# Tuning an antibody Fv against a bacterial putative zinc ribbon domain-containing protein

Target sequence: MNCESCAIPMPKPEDHGAGDITNKYCKFCAPDGNLRNREEVRQGWIKALMRWEKISIQEAEKKVDEAMPKMPAWRDS

Starting antibody Fv: VH: EVQLVESGGGLVQPGGSLRLSCAASGFTFGIYAVHWVRQSPGKGLEWVARIEQSSGDTRYADSVKGRFTISADTSKNTAYLQMNSLRAEDTAIYYCSRGDPFLEDIFDYWGQGTLVTVSS VL: DIQMTQSPILLSASVGDRVTITCRASQDVHSFLAWYQQRTNGSPRLLIYSVSTLQSGVPSRFSGSRSGTDFTLTISSLQPEDEADYYCQQDLDDTPTFGAGTKVEIK

Computed backbone of the complex, before any changes:
Amino acid sequence: MNCESCAIPMPKPEDHGAGDITNKYCKFCAPDGNLRNREEVRQGWIKALMRWEKISIQEAEKKVDEAMPKMPAWRDS
Amino acid sequence: EVQLVESGGGLVQPGGSLRLSCAASGFTFGIYAVHWVRQSPGKGLEWVARIEQSSGDTRYADSVKGRFTISADTSKNTAYLQMNSLRAEDTAIYYCSRGDPFLEDIFDYWGQGTLVTVSS
Amino acid sequence: DIQMTQSPILLSASVGDRVTITCRASQDVHSFLAWYQQRTNGSPRLLIYSVSTLQSGVPSRFSGSRSGTDFTLTISSLQPEDEADYYCQQDLDDTPTFGAGTKVEIK
């Protein structure tokens, strides 16, 4: 199962928001179980891609801005 | 209820050592990063070190690399800064601060600070 | 390292005045900019992160904005308790850096 906000895989209960395996959002996007606001998710996702993929901020912003509007959490809001 | 309390500051001669402690309460300590930030007369605020507790990853400012070591003991809700080979320019108030594990280097809560004076 | 240049160094204003503090980054830091307040004998306090998002408990008279590499902190109606030093801070790269600060005094 993947986070419906940022697409990160959530194979274990602790990967889900508030450790709740029924939560559609990950521990980063919903640390207390409730989804963070859009700008917080955007900022955190950009920083995570820069770190994990070792890419520039320009590349990370482009990837996030292309992917984020397609995610279930963000595509209709 | 989030609290960070620094201790261990004092007067030390150049070349000496000190160990600072940061006691945390009011939040789940082990999921947050801990930072040390110092403030000196005339220099303002300067980031010193970070520990990401879940991975154990550390980062240091170039000015302290090789001399300072940041660590954390999650069972005691305490972070530490071991400062070796101290210099006059290390004289400052040392703050510990909390970092969100996702937003990283935003310092949302700060302790009261502990003064370190390096003087002959 | 990314240098953060604040202006003015010292600002003297009356209660009720609109106060503007500027911070310039030496390179593009996008939205990764925060503002802190430090009152005399106090610790720094987070006011604003991500350019314009108010931290919980911060009065709405504080606001932030960006134009390219120039960032602005505004206090819409200065209050006595706003007498403090103000710092900007970038959090884009692996070495967070602060501006030198702006002292706001009540005259």

The site centres on a helical stretch of the target carrying E40, Q43, G44, W45, K47 and R51. Loop residues F28 and R36 and helical residues I57 and E61 extend it. Target residues have no prefix, while H: and L: mark the binder's heavy and light chains, each numbered sequentially.

All structures and outcomes here are computed predictions, and none has been measured. Each trial is compared with the baseline, the best design so far.

## Trial 1: F to I at position L:32

L:F32, in CDR-L1, rests against Q43, I46, K47 and I57. Would isoleucine be a step backward?

Prediction: Yes, modelled binding worsens. The variant cannot be placed reliably on the target, so it is dropped. A flat ring may fit this surface better than a short, branched side chain.

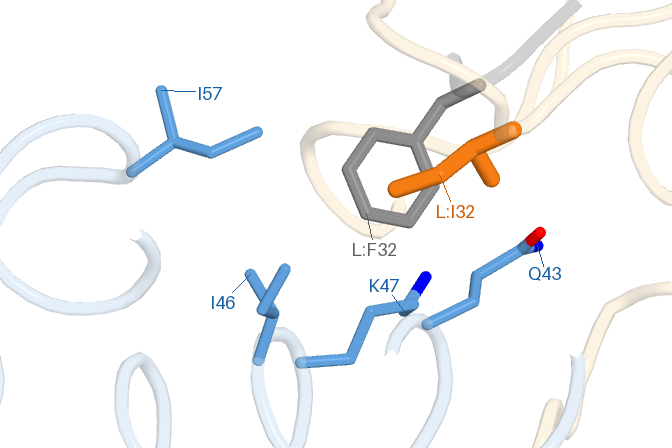
F to I at position L:32, with the old side chain gray, the new one orange, and target residues Q43, I46, K47 and I57 blue. These views use one predicted model apiece and draw its polar contacts as dashes; the description keeps to bonds found in a majority of the models.

## Trial 2: I to F at position H:106

H:I106, in CDR-H3, makes no consistent contact with the target. Is phenylalanine a neutral change?

Prediction: Yes, about neutral, and the baseline stays. The ring finds no lasting partner either, which may explain the tie. Neighbouring H:D105 gains a salt bridge with K47, without evident benefit.

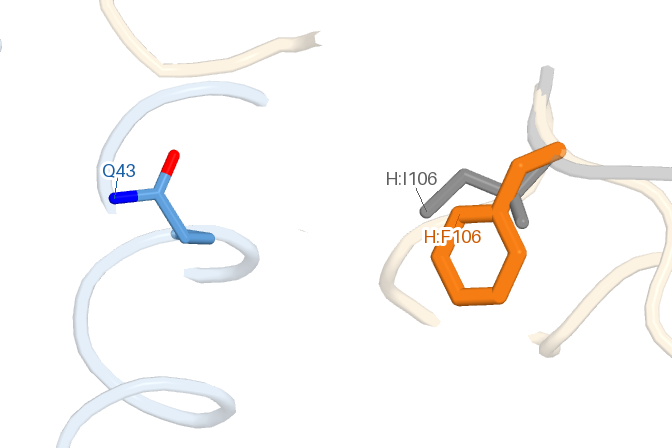
I to F at position H:106, shown with target Q43.

## Trial 3: L to I at position H:103, I to L at H:106, F to Y at L:32, L to R at L:92

H:L103, in CDR-H3, contacts E40 and Q43, while H:I106 lacks a steady partner. L:F32 meets Q43, I46, K47 and I57, and L:L92, in CDR-L3, grazes K47, M50 and I57. How does this variant compare with the baseline?

Prediction: It probably underperforms and is set aside. No dependable complex emerges. Arginine near K47 could cause charge repulsion, but the four effects cannot be separated.

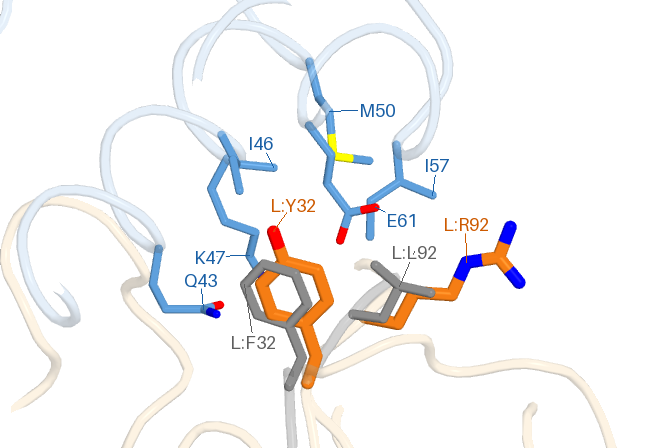
F to Y at position L:32 and L to R at L:92, with target Q43, K47, M50 and I57.

## Trial 4: F to V at position H:102, L to M at H:103

In CDR-H3, H:F102 nestles among F28, R36, V41, G44 and W45, and H:L103 lies against E40 and Q43. Do these substitutions leave affinity intact?

Prediction: No, expected affinity drops, and the baseline stands. The variant's placement is uncertain. Valine's branching or methionine's flexibility might unsettle the loop.

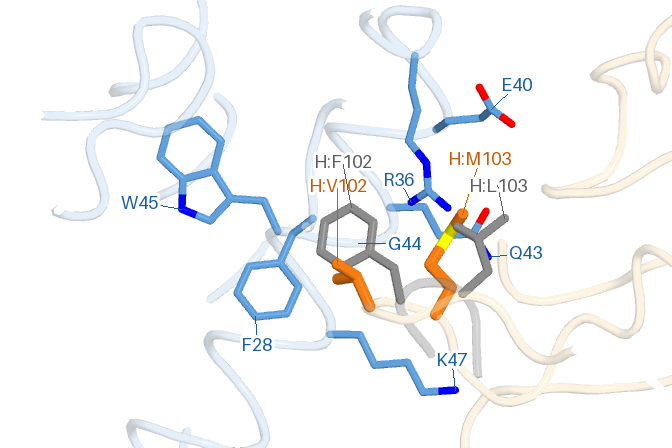
F to V at position H:102 and L to M at H:103, with target F28, E40, Q43 and W45.

## Trial 5: F to Y at position H:102, L to F at H:103, E to Y at H:104, F to H at L:32

H:F102 occupies the F28 and W45 patch, H:L103 meets E40 and Q43, and H:E104 forms a salt bridge with R51. L:F32 touches Q43, I46, K47 and I57. Does this set improve, impair or maintain binding?

Prediction: It likely maintains binding and is not adopted. H:Y102 keeps most of its patch and adds C29 and A48, H:F103 meets Q43 and G44, and H:Y104 leans on R51. L:H32 retains only K47, while H:P101 reaches P31. Rings seem tolerated here, though gains may be hiding losses.

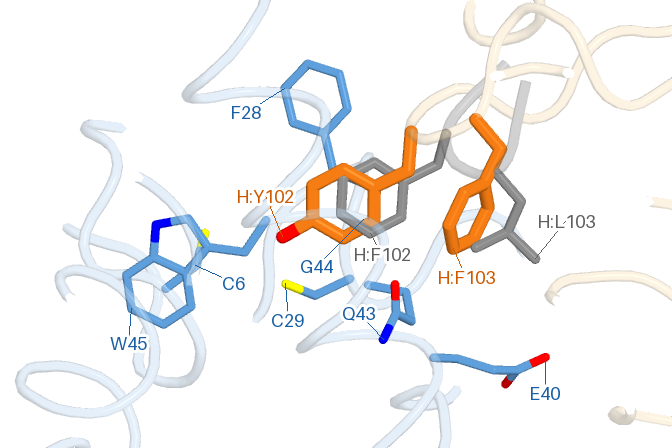
F to Y at position H:102 and L to F at H:103, with target F28, Q43, G44 and W45.

## Trial 6: D to Y at position H:100, F to L at H:102, S to E at L:50, D to Q at L:91

H:D100 forms a salt bridge with R36, beside the H:F102 patch. L:S50, in CDR-L2, touches Q43, and L:D91, in CDR-L3, has a backbone hydrogen bond with K47. How does this variant fare?

Prediction: It fares worse and is discarded. With no trustworthy bound structure, losing the acidic partner of R36 is only one plausible cause.

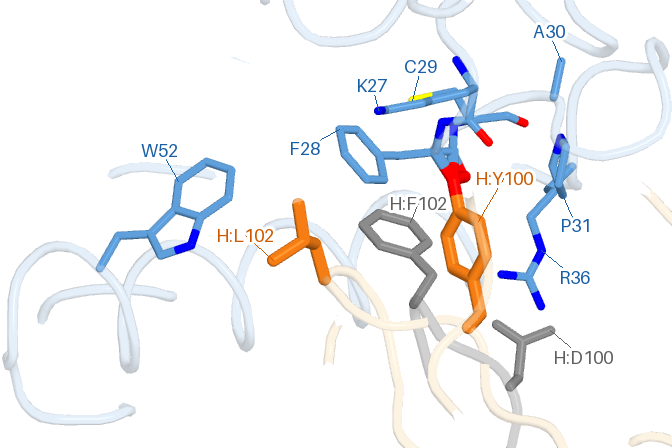
F to L at position H:102 and D to Y at H:100, with target F28, P31 and R36.

## Trial 7: H to N at position L:30, Y to F at L:49

L:H30, in CDR-L1, rests on I57. Framework residue L:Y49 lies against E40 and hydrogen bonds to it. Would this pair be a step backward?

Prediction: No, more like standing still, so the baseline remains. L:N30 keeps I57 and adds a hydrogen bond to E61, while L:F49 still touches E40 but has no hydroxyl to bond with it. These changes may cancel. Elsewhere, H:I31 picks up P31.

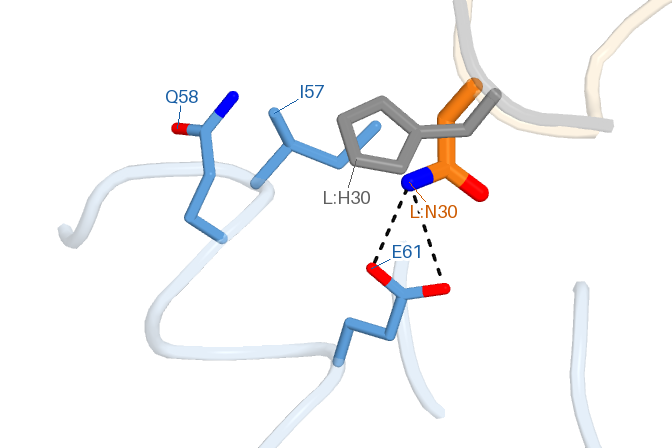
H to N at position L:30, with target I57, Q58 and E61.

## Trial 8: I to T at position H:106, H to F at L:30

H:I106 has no regular target partner, and L:H30 contacts I57. Is this pair neutral for binding?

Prediction: No, it is expected to be detrimental and is not kept. The binding geometry is unresolved. Phenylalanine may suit the neighbourhood of acidic E61 poorly, or threonine may weaken the internal support of CDR-H3.

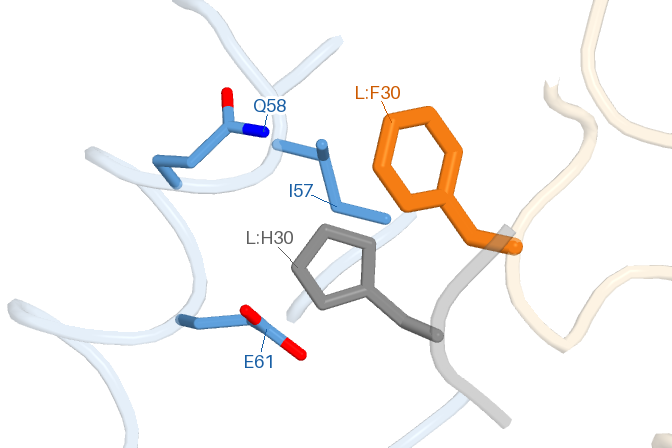
H to F at position L:30, with target I57, Q58 and E61.

## Trial 9: E to I at position H:104

H:E104, in CDR-H3, pairs its negative charge with R51. How does isoleucine compare?

Prediction: It probably outperforms the baseline and takes its place. H:I104 presses against R51. H:F102 gains A48 and loses R36, and H:L103 gains G44. An exposed salt bridge often earns little because both charges must shed water, so nonpolar contact with arginine's long side chain may be worth more.

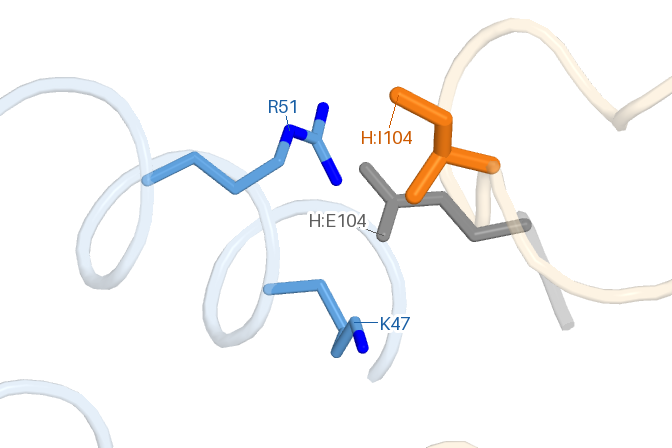
E to I at position H:104, with target K47 and R51.

## Trial 10: F to A at position H:102

H:F102 now contacts F28, C29, V41, G44, W45 and A48, with a backbone hydrogen bond to R51. Does alanine leave affinity intact?

Prediction: Yes, computed affinity is roughly intact, though the baseline keeps phenylalanine. H:A102 touches only F28 and G44, H:L103 gains K47, and L:L92 loses I57. The contacts do not explain this tolerance, a reminder that a well-surrounded residue need not be essential.

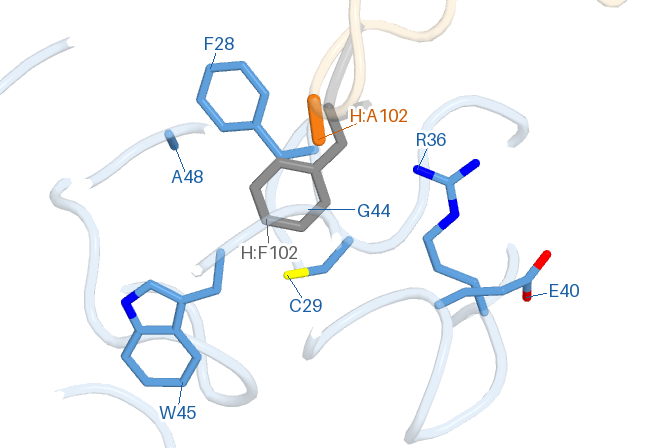
F to A at position H:102, with target F28, G44, W45 and A48.

## Trial 11: S to N at position H:54

H:S54, in CDR-H2, has no persistent target contact. Does asparagine improve, impair or maintain binding?

Prediction: It likely maintains binding, and serine stays. H:N54 only brushes K27 and F28, probably too lightly to matter.

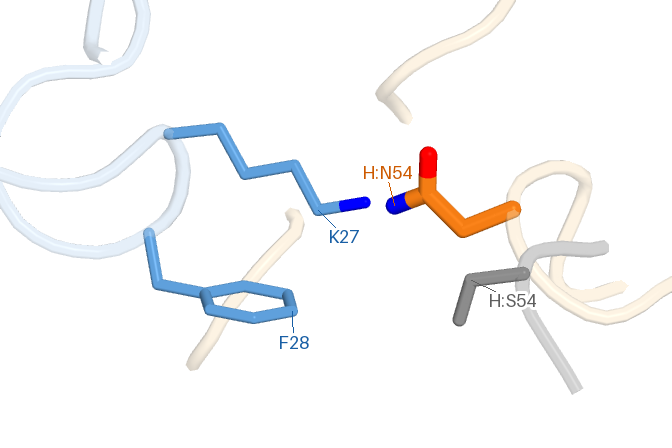
S to N at position H:54, with target K27 and F28.

## Trial 12: D to Q at position H:100, F to E at H:102, T to N at L:53, D to W at L:93

H:D100 pairs with R36, and H:F102 covers the F28 and W45 patch. L:T53, in CDR-L2, has no steady partner, and L:D93, in CDR-L3, grazes K47. How does this combination fare?

Prediction: It fares far worse and is rejected, with no credible bound arrangement. Removing the charge that faces R36 and putting one into a largely nonpolar patch could both hurt, although neither is tested alone.

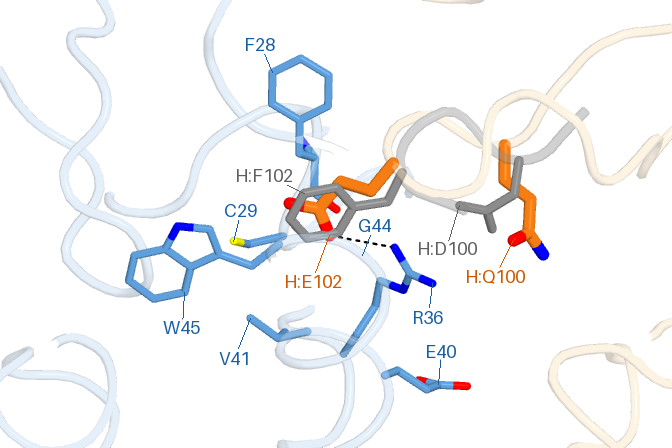
F to E at position H:102 and D to Q at H:100, with target F28, R36, V41 and W45.

## Trial 13: L to Y at position H:103, D to S at L:93

H:L103 lies over Q43 and G44, while L:D93 just reaches K47. Would these substitutions be a step backward?

Prediction: No, a step forward, and both enter the baseline. H:Y103 contacts R36, Q43 and G44 and hydrogen bonds to the backbone of E40 and G44. L:S93 still only skims K47. H:F102 regains R36, and L:L92 trades I57 for M50. Glycine leaves the helix backbone accessible, which may suit tyrosine, but serine could also contribute.

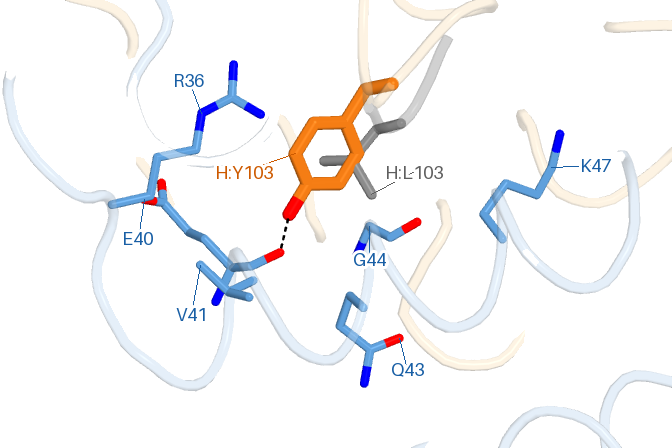
L to Y at position H:103, with target R36, E40, Q43 and G44.

## Trial 14: I to F at position H:31, D to E at H:100, H to R at L:30, F to Y at L:32

H:I31, in CDR-H1, touches K27, and H:D100 pairs with R36. L:H30 rests on I57, and L:F32 now on K47. Is this set neutral for binding?

Prediction: No, it is modelled as beneficial, and all four are carried forward. H:F31 meets E14, and H:E100 preserves the R36 salt bridge. L:R30 keeps I57 and adds a salt bridge with E61. L:Y32 lies against Q43 and K47, hydrogen bonding to the side chain and backbone of Q43, while L:L92 regains I57.

The added polar contacts plausibly help, but no substitution earns sole credit. L:Y32 also appears in the unfavorable trial 3, so context seems to matter.

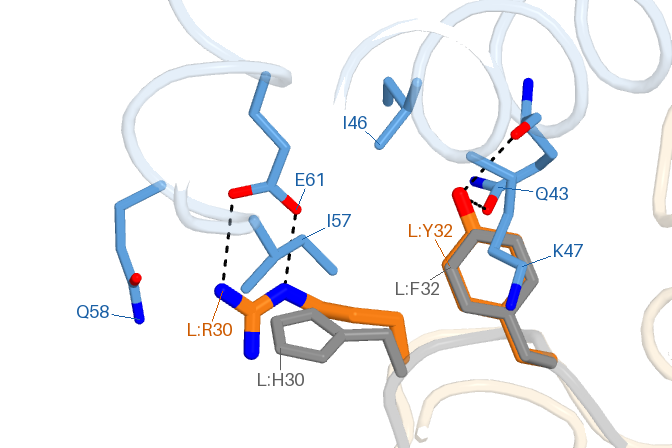
F to Y at position L:32 and H to R at L:30, with target Q43, K47, I57 and E61.

## Trial 15: Q to P at position H:53

H:Q53, in CDR-H2, makes no sustained target contact. How does proline compare?

Prediction: It probably matches the baseline, which is retained. Proline also stays clear of the target, and the loop apparently tolerates its rigidity.

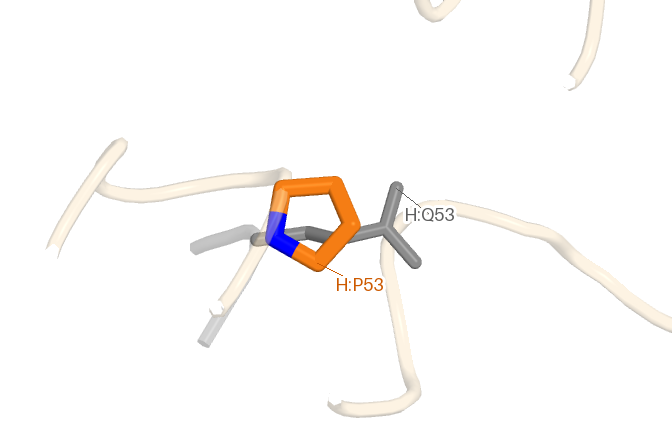
Q to P at position H:53, with no target residue near enough to draw.

## Trial 16: T to I at position L:53

L:T53, in CDR-L2, now sits against E40. Does isoleucine leave affinity intact?

Prediction: Yes, expected affinity is about the same, and threonine remains. L:I53 also touches E40, suggesting that either branched side chain serves in this baseline.

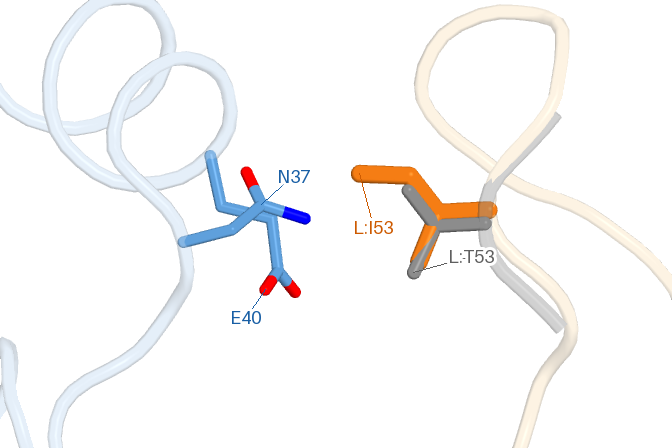
T to I at position L:53, with target N37 and E40.

## Trial 17: P to I at position H:101

H:P101, in CDR-H3, makes glancing contact with F28 and R51. Does isoleucine improve, impair or maintain binding?

Prediction: It likely improves binding and joins the baseline. H:I101 settles against F28. L:T53 gains a hydrogen bond to E40 as L:Y49 loses its own, H:F102 loses C29, and H:D105 loses a salt bridge with K47. Better nonpolar contact, or a backbone freed from proline, may outweigh those losses.

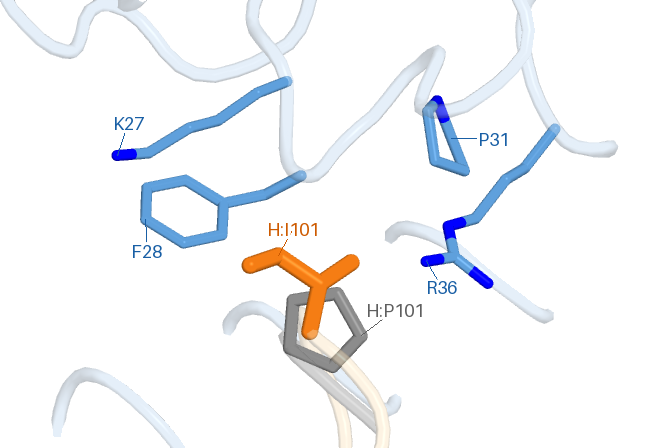
P to I at position H:101, with target K27, F28, P31 and R36.

## Trial 18: S to N at position L:31

L:S31, in CDR-L1, scarcely reaches Q43. How does asparagine fare?

Prediction: It fares worse, so serine is kept. L:N31 hydrogen bonds to Q43, but L:T53 loses its bond to E40. The larger side chain may disturb an existing polar network.

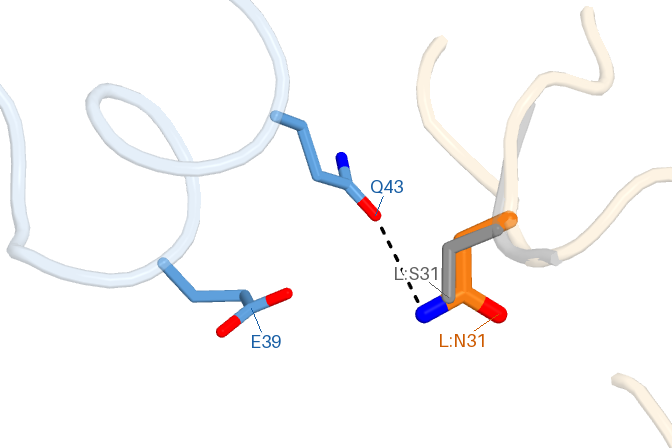
S to N at position L:31, with target E39 and Q43.

## The resulting design

The best design comes from trial 17 and also carries the substitutions of trials 9, 13 and 14. It is predicted to bind far better than the start, with a confidently modelled interface.

Final sequence: VH: EVQLVESGGGLVQPGGSLRLSCAASGFTFGFYAVHWVRQSPGKGLEWVARIEQSSGDTRYADSVKGRFTISADTSKNTAYLQMNSLRAEDTAIYYCSRGEIFYIDIFDYWGQGTLVTVSS VL: DIQMTQSPILLSASVGDRVTITCRASQDVRSYLAWYQQRTNGSPRLLIYSVSTLQSGVPSRFSGSRSGTDFTLTISSLQPEDEADYYCQQDLSDTPTFGAGTKVEIK

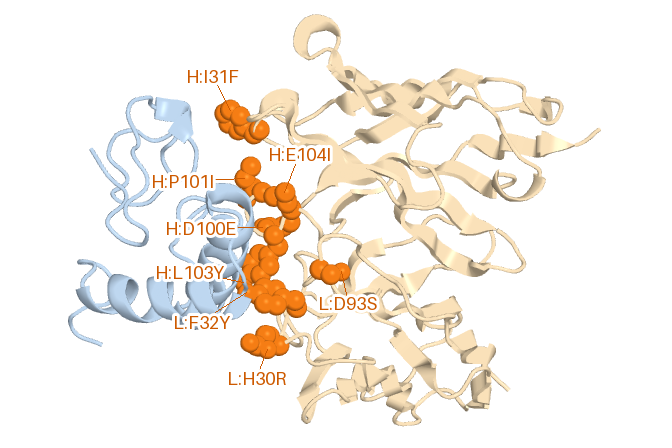
The whole final complex, with the target pale blue, the binder pale orange and side chains that differ from the start as orange spheres.

## What this target wants from a binder

In CDR-H3, the predictions favor isoleucine at H:101 against F28 and at H:104 against R51, the two gains shown by single substitutions. R51 still has an acidic partner in the final complex, H:E52. The favored designs also keep an acid at H:100 for R36 and place tyrosine at H:103, over Q43 and G44 and bonded to the E40 backbone. Phenylalanine at H:102 covers the F28 and W45 patch, although alanine does about as well where tested.

On the light chain, the predictions favor arginine at L:30 for I57 and E61, and tyrosine at L:32 for Q43 and K47. Like the choices at H:100 and H:103, and phenylalanine at H:31 against E14 and K27, these rest on combined substitutions. L:D91 and L:L92 hold K47 through backbone hydrogen bonds, and L:T53 bonds to E40.

The predictions argue directly against isoleucine at L:32 and asparagine at L:31. More tentatively, they favor avoiding a negative charge at H:102, an uncharged residue at H:100, phenylalanine at L:30 and arginine at L:92.